Side-chain swaps in a minibinder against an NAD(P)-dependent oxidoreductase

The target was an NAD(P)-dependent oxidoreductase from Thermoleophilia.

Target sequence: MGRTVLHVGPAGHGQSVKLLNNTVAAVNAAALAEALTAGRAQGIDVDALMAVMRTGSGGSAMLELKGGPMAEHDFTPLFKLAHMLKDLRHTLEESRAPLTIARSAAALYEQAEVEGHGEEDFAAVITAAEGQLHKSQT

Starting binder sequence: SRFDEMREEIRARYEKIAKDADEEDREEMEEVVDEMFDQLDAVENRPDATEEDVDRALKKTKPQILFLFMFFGGDADDDD

The predicted pose of the binder on its target:
């Protein structure tokens, strides 16, 4: 098996790179959760939607890792929602950049945590997207 | 025995990542490793498990191993 060796700058930035990676992953998962929720509400077959995304420009590592769990509501934790939210908050507090999209995504994770999903996988963020849909329809 | 090879891979990757992890990350990684081992044990302990059940468990577990590396690991370069 070939090994990929990545150097992320002069030295000592590994934790910062991890946090930025997890920030983008969290944003992508939140966007995916909203898209699946919106698609289902329109009567679109979620498996068909994900199949189109896999080969289209909406594809992502989060689709491959979290699309199935989101569609099936299988939130067995591999990376806890509370931990992802902690990483997001850390990034938002320390960044000089405004990170507008990350801040919006963090609000969705906060909603899911308040609703009791903190110890579940961060795919459980889809429960917050589903909850917001129900509120908009009342 | 294929499960034994998988367990060995899980342990090796965990140890590589865990040595640089903080306590909270290490604790969460241990929970994920325990879940993967429970998943493999559940199939191995079934007397009626088929080759398809074994293959399905391995296919499920492999991405989980990579996930452990992706979200808890920092630097891919191993200088140690």
């Amino acid at each position: 098996m070939g090994r990929t060796v990545l150097h992320v700058g002069p030295a000592g930035h590994g934790q910062s790179v991890k946090l930025l990676n997890n920030t983008v992953a969290a944003v992508n998962a939140a966007a995916l959760a909203e898209a699946l929720t919106a698609g289902r509400a329109q009567g679109i077959d979620v498996d068909a939607l994900m199949a189109v995304m896999r080969t289209g420009s909406g594809g992502s590592a989060m689709l491959e890792l979290k699309g199935g769990p989101m569609a099936e509501h299988d939130f067995t934790p591999l990376f806890k929602l509370a931990h992802m939210l902690k990483d997001l908050r850390h990034t938002l507090e320390e960044s000089r950049a405004p990170l507008t999209i990350a801040r919006s995504a963090a609000a969705l994770y906060e909603q899911a945590e308040v609703e009791g999903h903190g110890e579940e996988d961060f795919a459980a963020v889809i429960t917050a997207a589903e909850g917001q849909l129900h509120k908009s329809q009342t | 025995s294929r499960f034994d090879e998988m367990r060995e891979e899980i342990r090796a990757r965990y140890e590589k990542i865990a040595k640089d992890a903080d306590e909270e990350d290490r604790e969460e990684m241990e929970e994920v490793v325990d879940e993967m081992f429970d998943q493999l044990d559940a199939v191995e302990n079934r007397p009626d498990a088929t080759e398809e059940d074994v293959d399905r468990a391995l296919k499920k577990t492999k991405p989980q191993i990579l996930f452990l590396f992706m979200f808890f690991g920092g630097d891919a370069d191993d200088d140690d």

All structures were computed, and each change in binding reflects a model's assessment of that variant's interface rather than a measurement.

The first design swapped the binder's E to G at position 35, in helix 2, and F to N at position 72, in helix 3. Predicted affinity was essentially unchanged. E35 had only grazed the target's T76, so glycine had little to lose. F72 had rested on the target's F79 and H83, whereas the small, polar asparagine merely brushed K18. The binder shifted, and its E28 traded contacts with the target's K80 for a salt bridge to K86. New contacts may have offset the lost ones. The starting binder remained the parent sequence.

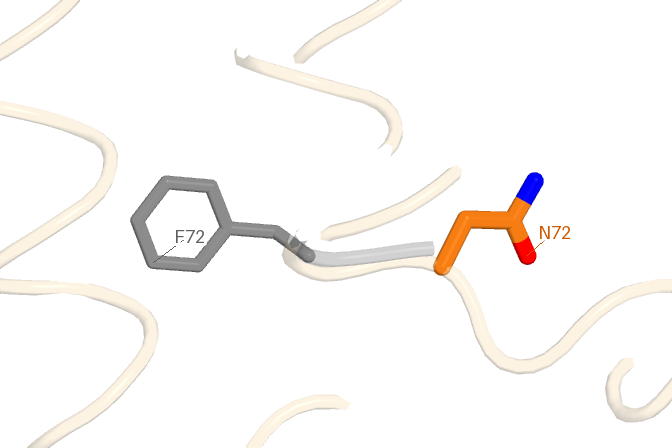
F to N at position 72, with the old binder laid onto the new pose, the old side chain gray and the new one orange; target residues, blue in the close-ups, are too distant to be drawn here. The close-ups each come from a single predicted structure, whose polar contacts are dashed; the discussion ignores those that don't recur across predictions.

Next came D to Y at position 25 and E to D at position 31, both in helix 2. Predicted affinity decreased. D25 had formed a salt bridge with the target's K18 and a hydrogen bond to H83, while E31 had paired with the target's K80. Tyrosine removes one charge and aspartate shortens the reach of the other, so either could have mattered, but the variant could not be placed reliably enough to tell.

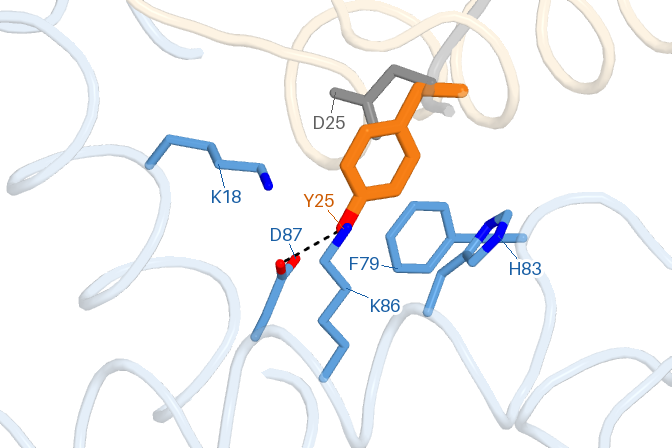
D to Y at position 25, beside the target's K18, H83 and K86.

Swapping D to H at position 25 and F to Y at position 71 lowered predicted affinity. In helix 3, F71 had sat among the target's A25, M62, F79, M84 and F122, with its backbone hydrogen-bonded to N22. Tyrosine would bring a hydroxyl into this largely nonpolar pocket, and histidine would give up the charge pairing with the target's K18. Both explanations were tentative, since the model found no convincing binding mode.

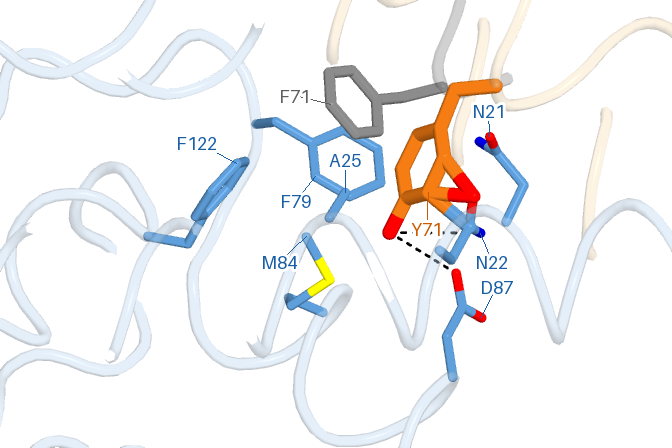
F to Y at position 71, among the target's N22, A25, F79, M84 and F122.

With P to L at position 63 and M to Q at position 70, both in helix 3, predicted affinity increased. P63 had made no lasting contact, whereas leucine lay against the target's E64. M70 had leaned on the target's L65, and glutamine instead lightly touched K18, N21 and N22. As the binder shifted, its F67 moved onto the target's A61 and away from K66 and L78, and its D25 lost the salt bridge. Leucine suits a helix better than proline, and glutamine suits polar neighbors, so either may have helped. This design became the parent sequence.

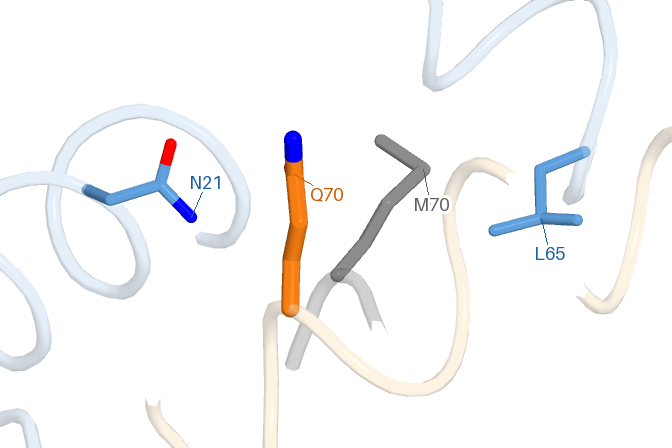
M to Q at position 70, near the target's N21 and L65.

The following design carried D to P at position 25 and L to M at position 68. Predicted affinity held about level. D25 now only skimmed the target's H83 and K86, which may explain why a proline with no stable contact was tolerated. In helix 3, L68 had lain on the target's L78, and methionine found F79, exchanging one nonpolar partner for another. The binder moved, gaining contact between its E35 and the target's L78 but losing polar bonds to the target's K80. Neither swap was kept.

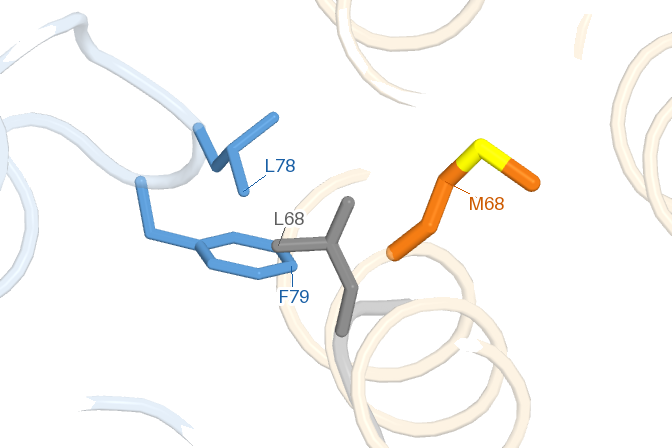
L to M at position 68, with the target's L78 and F79.

A decrease in predicted affinity followed E to R at position 28 and D to H at position 75. From helix 2, E28 had pressed against the target's K80 and H83, hydrogen-bonding to the backbone of the former and also to the latter. Arginine held none of these contacts, and in the altered pose the binder's F72 also left the target's H83. Position 75, in a loop, had no persistent contact before or after. Losing the glutamate's bonds was thus the likelier cause, though it was not tested alone.

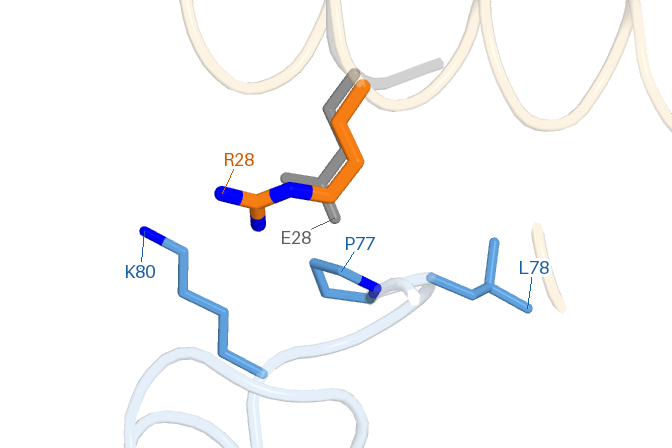
E to R at position 28, with the old binder laid onto the new pose, near the target's P77, L78 and K80.

Predicted affinity rose with V to S at position 32 and G to A at position 73. V32, in helix 2, had simply rested on the target's L78. Serine kept that contact and added a hydrogen bond to the L78 backbone, showing how a small hydroxyl can use a loop's exposed polar groups. Position 73 just brushed the target's K18 either way, although alanine may have steadied helix 3. The binder's E35 and D75 also gained contacts with the target's L78 and G14, respectively. Both swaps entered the parent sequence.

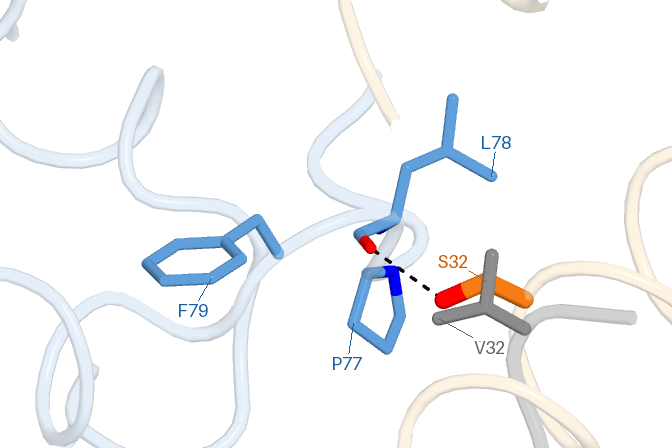
V to S at position 32, beside the target's P77, L78 and F79.

The next swaps were K to R at position 59 and F to L at position 67, both in helix 3. Predicted affinity fell sharply. Neither basic residue at 59 engaged the target consistently. F67 had lain against the target's A61, whereas leucine settled on L65 and the binder shifted. The broad aromatic ring may have covered this helical surface in a way the smaller leucine could not.

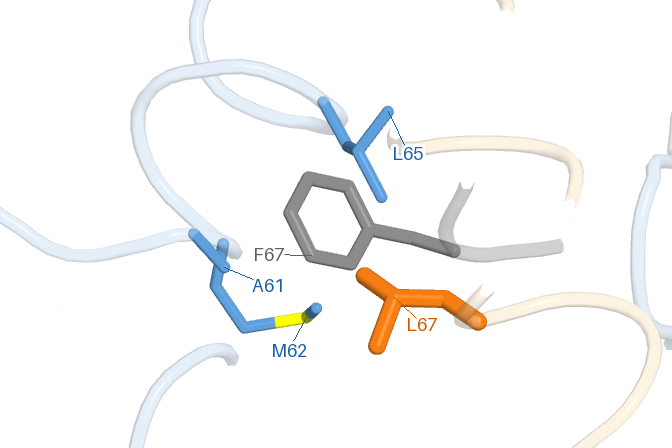
F to L at position 67, with the target's A61, M62 and L65.

Changing E to K at position 28 and L to V at position 63 made little difference to predicted affinity. Lysine still leaned on the target's H83, but lost the glutamate's hydrogen bonds and put a positive charge near K86. Valine sat against the target's E64 and L65, which leucine had only grazed in this parent, and the binder's D25 regained its salt bridge to the target's K18. These gains may have balanced the losses, so glutamate at 28 was evidently not indispensable. The parent sequence stayed the same.

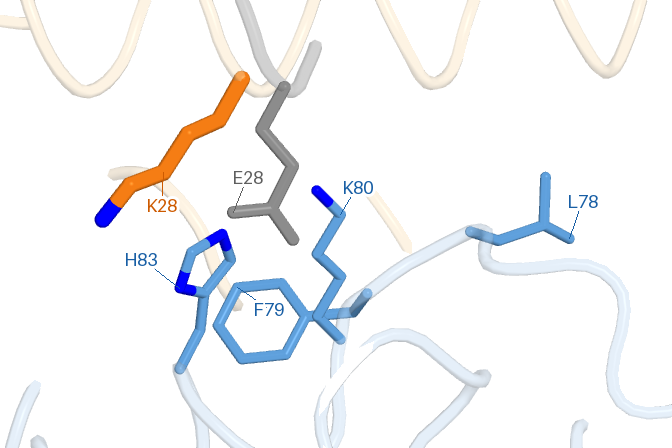
E to K at position 28, near the target's K80 and H83.

Another design combined E to L at position 24 with E to P at position 35, both in helix 2. The decrease in predicted affinity was large. E24 had been in marginal contact with the target's K86, and E35 had rested on T76 and L78. Proline lacks the backbone hydrogen that a helix needs and may have distorted this segment, while leucine removed a charge near a lysine. With no dependable pose, the cause remained uncertain.

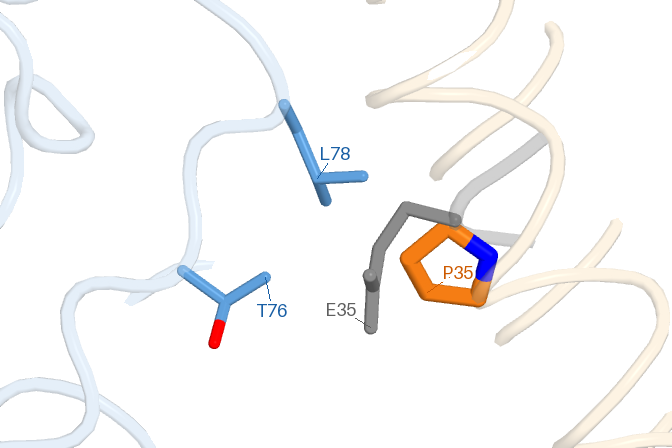
E to P at position 35, beside the target's T76 and L78.

After D to S at position 25 and S to D at position 32, predicted affinity dropped steeply. D25 had scarcely touched the target's K18 and H83, but S32 had been hydrogen-bonded to the backbone of the target's L78. Aspartate ordinarily cannot donate a hydrogen bond as serine does, and would put a charge against that leucine. This made position 32 the stronger suspect, although the complex was too uncertain to confirm it.

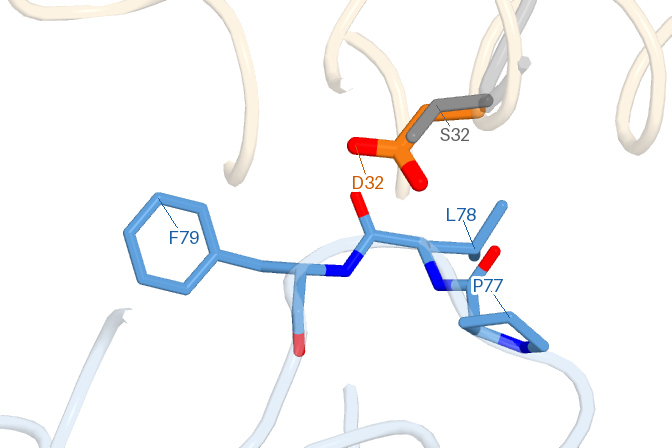
S to D at position 32, with the variant laid onto the earlier design's pose, near the target's P77, L78 and F79.

The pair M to F at position 36 and A to V at position 73 reduced predicted affinity. From helix 2, phenylalanine lay more fully on the target's L78 than methionine had, and valine grazed K18 just as alanine had. The binder's D75 lost touch with the target's G14. These contacts did not clearly explain the decrease, though valine's branched side chain is less comfortable in a helix.

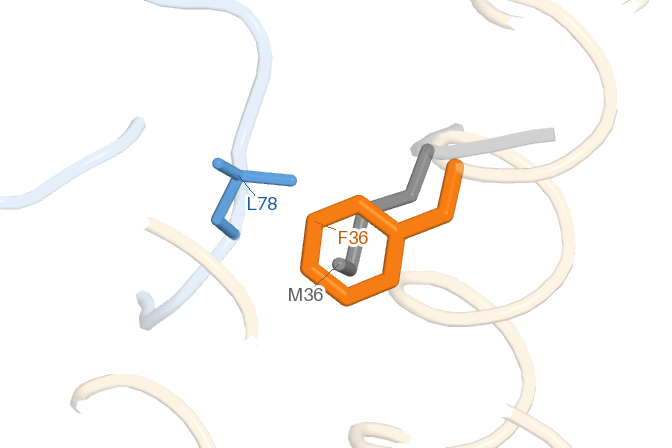
M to F at position 36, beside the target's L78.

D to E at position 25, together with F to V at position 71, produced a large decrease in predicted affinity. Position 25 stayed at the fringe, near the target's H83. F71 had contacted the target's M62, L65, F79, M84 and F122, but valine reached only F79 and lost the backbone hydrogen bond to N22. The binder shifted, and its F67 left the target's A61 for F122. Valine was probably too short to fill the pocket.

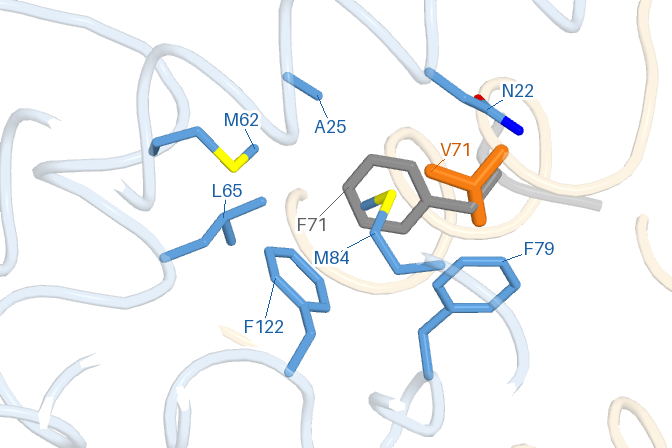
F to V at position 71, among the target's N22, M62, L65, F79, M84 and F122.

Predicted affinity barely moved with E to A at position 35 and L to Q at position 63. Alanine touched the target's T76 and L78 more lightly than glutamate had, and glutamine skimmed E64 and L65 much as leucine had. Both positions seemed tolerant, and position 63 apparently did not need a nonpolar side chain. The swaps were not carried forward.

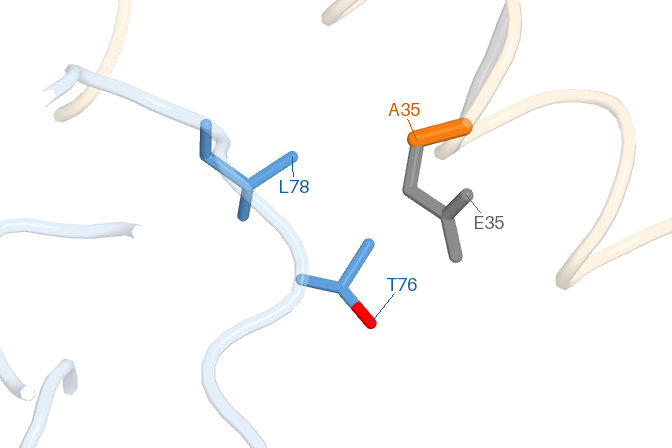
E to A at position 35, with the target's T76 and L78.

The next design had F to K at position 71 and A to L at position 76. Predicted affinity decreased substantially. Position 76, in a loop, stayed clear of the target. Lysine retained only the target's F79 among the phenylalanine's partners, and the shifted binder lost its E28 hydrogen bond to the target's K80 backbone. Lysine is long, but its charge was probably a poor match for the nonpolar pocket.

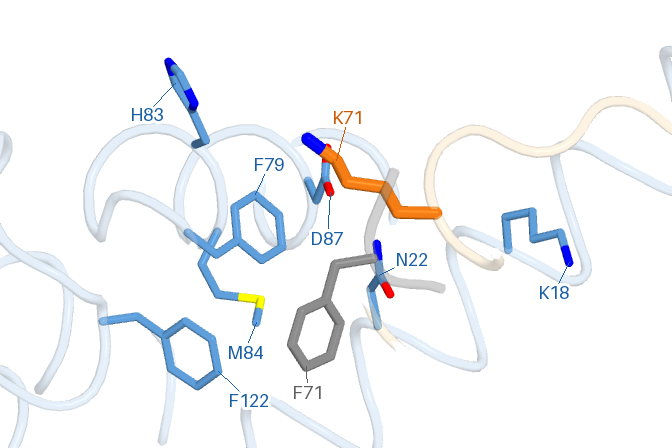
F to K at position 71, near the target's N22, F79, M84 and F122.

Swapping E to R at position 35 and F to L at position 71 increased predicted affinity. Where glutamate had rested on the target's T76 and L78, arginine lay along T76 and P77 and hydrogen-bonded to the P77 backbone. Leucine gave up the target's M62 and L65 but kept F79, M84, F122 and the backbone hydrogen bond to N22. Longer than valine and uncharged, it appeared to fill enough of the pocket. The gain could have come from either swap, and both joined the parent sequence.

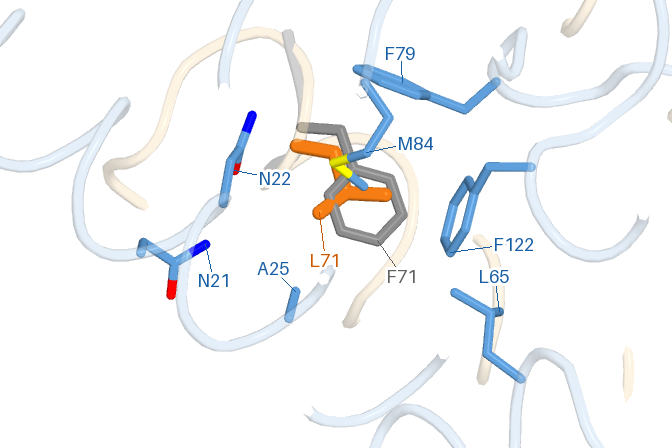
F to L at position 71, among the target's N22, F79, M84 and F122.

With M to L at position 36 and F to L at position 67, predicted affinity went down. L36 made firmer contact with the target's L78 than methionine had. F67 had spanned the target's A61 and L65, but leucine reached only L65, and the binder's L71 lost the target's M84. Leucine at 67 had now accompanied a decrease with different partner swaps, strengthening the inference that the ring mattered.

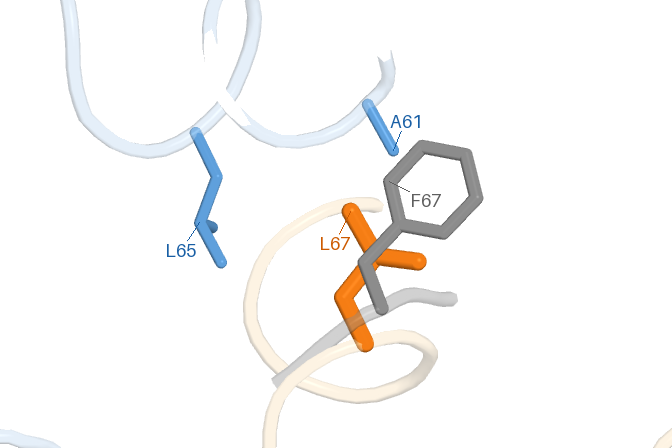
F to L at position 67, beside the target's A61 and L65.

The best design overall therefore carried S32, R35, L63, Q70, L71 and A73. Its predicted affinity was far higher than the starting binder's, and its interface was modelled with confidence.

Final binder sequence: SRFDEMREEIRARYEKIAKDADEEDREEMEESVDRMFDQLDAVENRPDATEEDVDRALKKTKLQILFLFQLFAGDADDDD

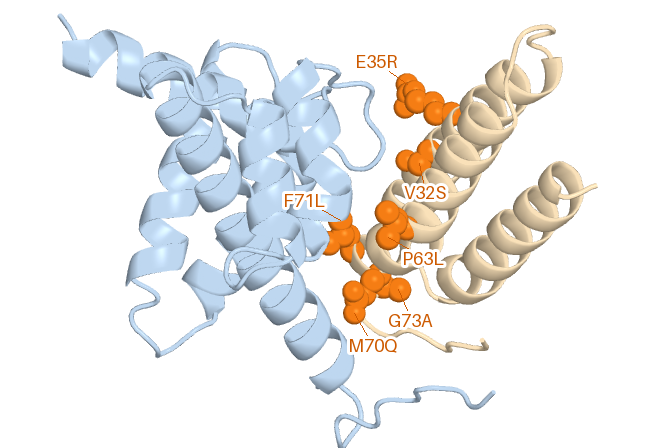
The whole final complex, with the target pale blue, the binder pale orange and the side chains that differ from the start as orange spheres.

The predictions favored a binder with nonpolar anchors on helix 3. Position 71 suited leucine or phenylalanine, reaching the target's F79, M84 and F122 while its backbone bonded to N22. Position 67 suited phenylalanine over the target's A61 and L65. The binder's Q64 and L68 rested on the target's L78, and its F72 on F79 and H83, although positions 68 and 72 tolerated change, as did 63.

On helix 2, the predictions favored polar side chains that bonded to the target's loop backbone: serine at 32 for L78, arginine at 35 for P77 and, less strictly, glutamate at 28 for K80. The binder's E24 and E31 added salt bridges to the target's K86 and K80. Since swaps always came in pairs, individual effects remained inferences, but the predictions argued against valine, lysine or tyrosine at 71, leucine at 67, aspartate at 32, arginine at 28 and proline at 35, and showed no benefit from closer nonpolar contact at 36.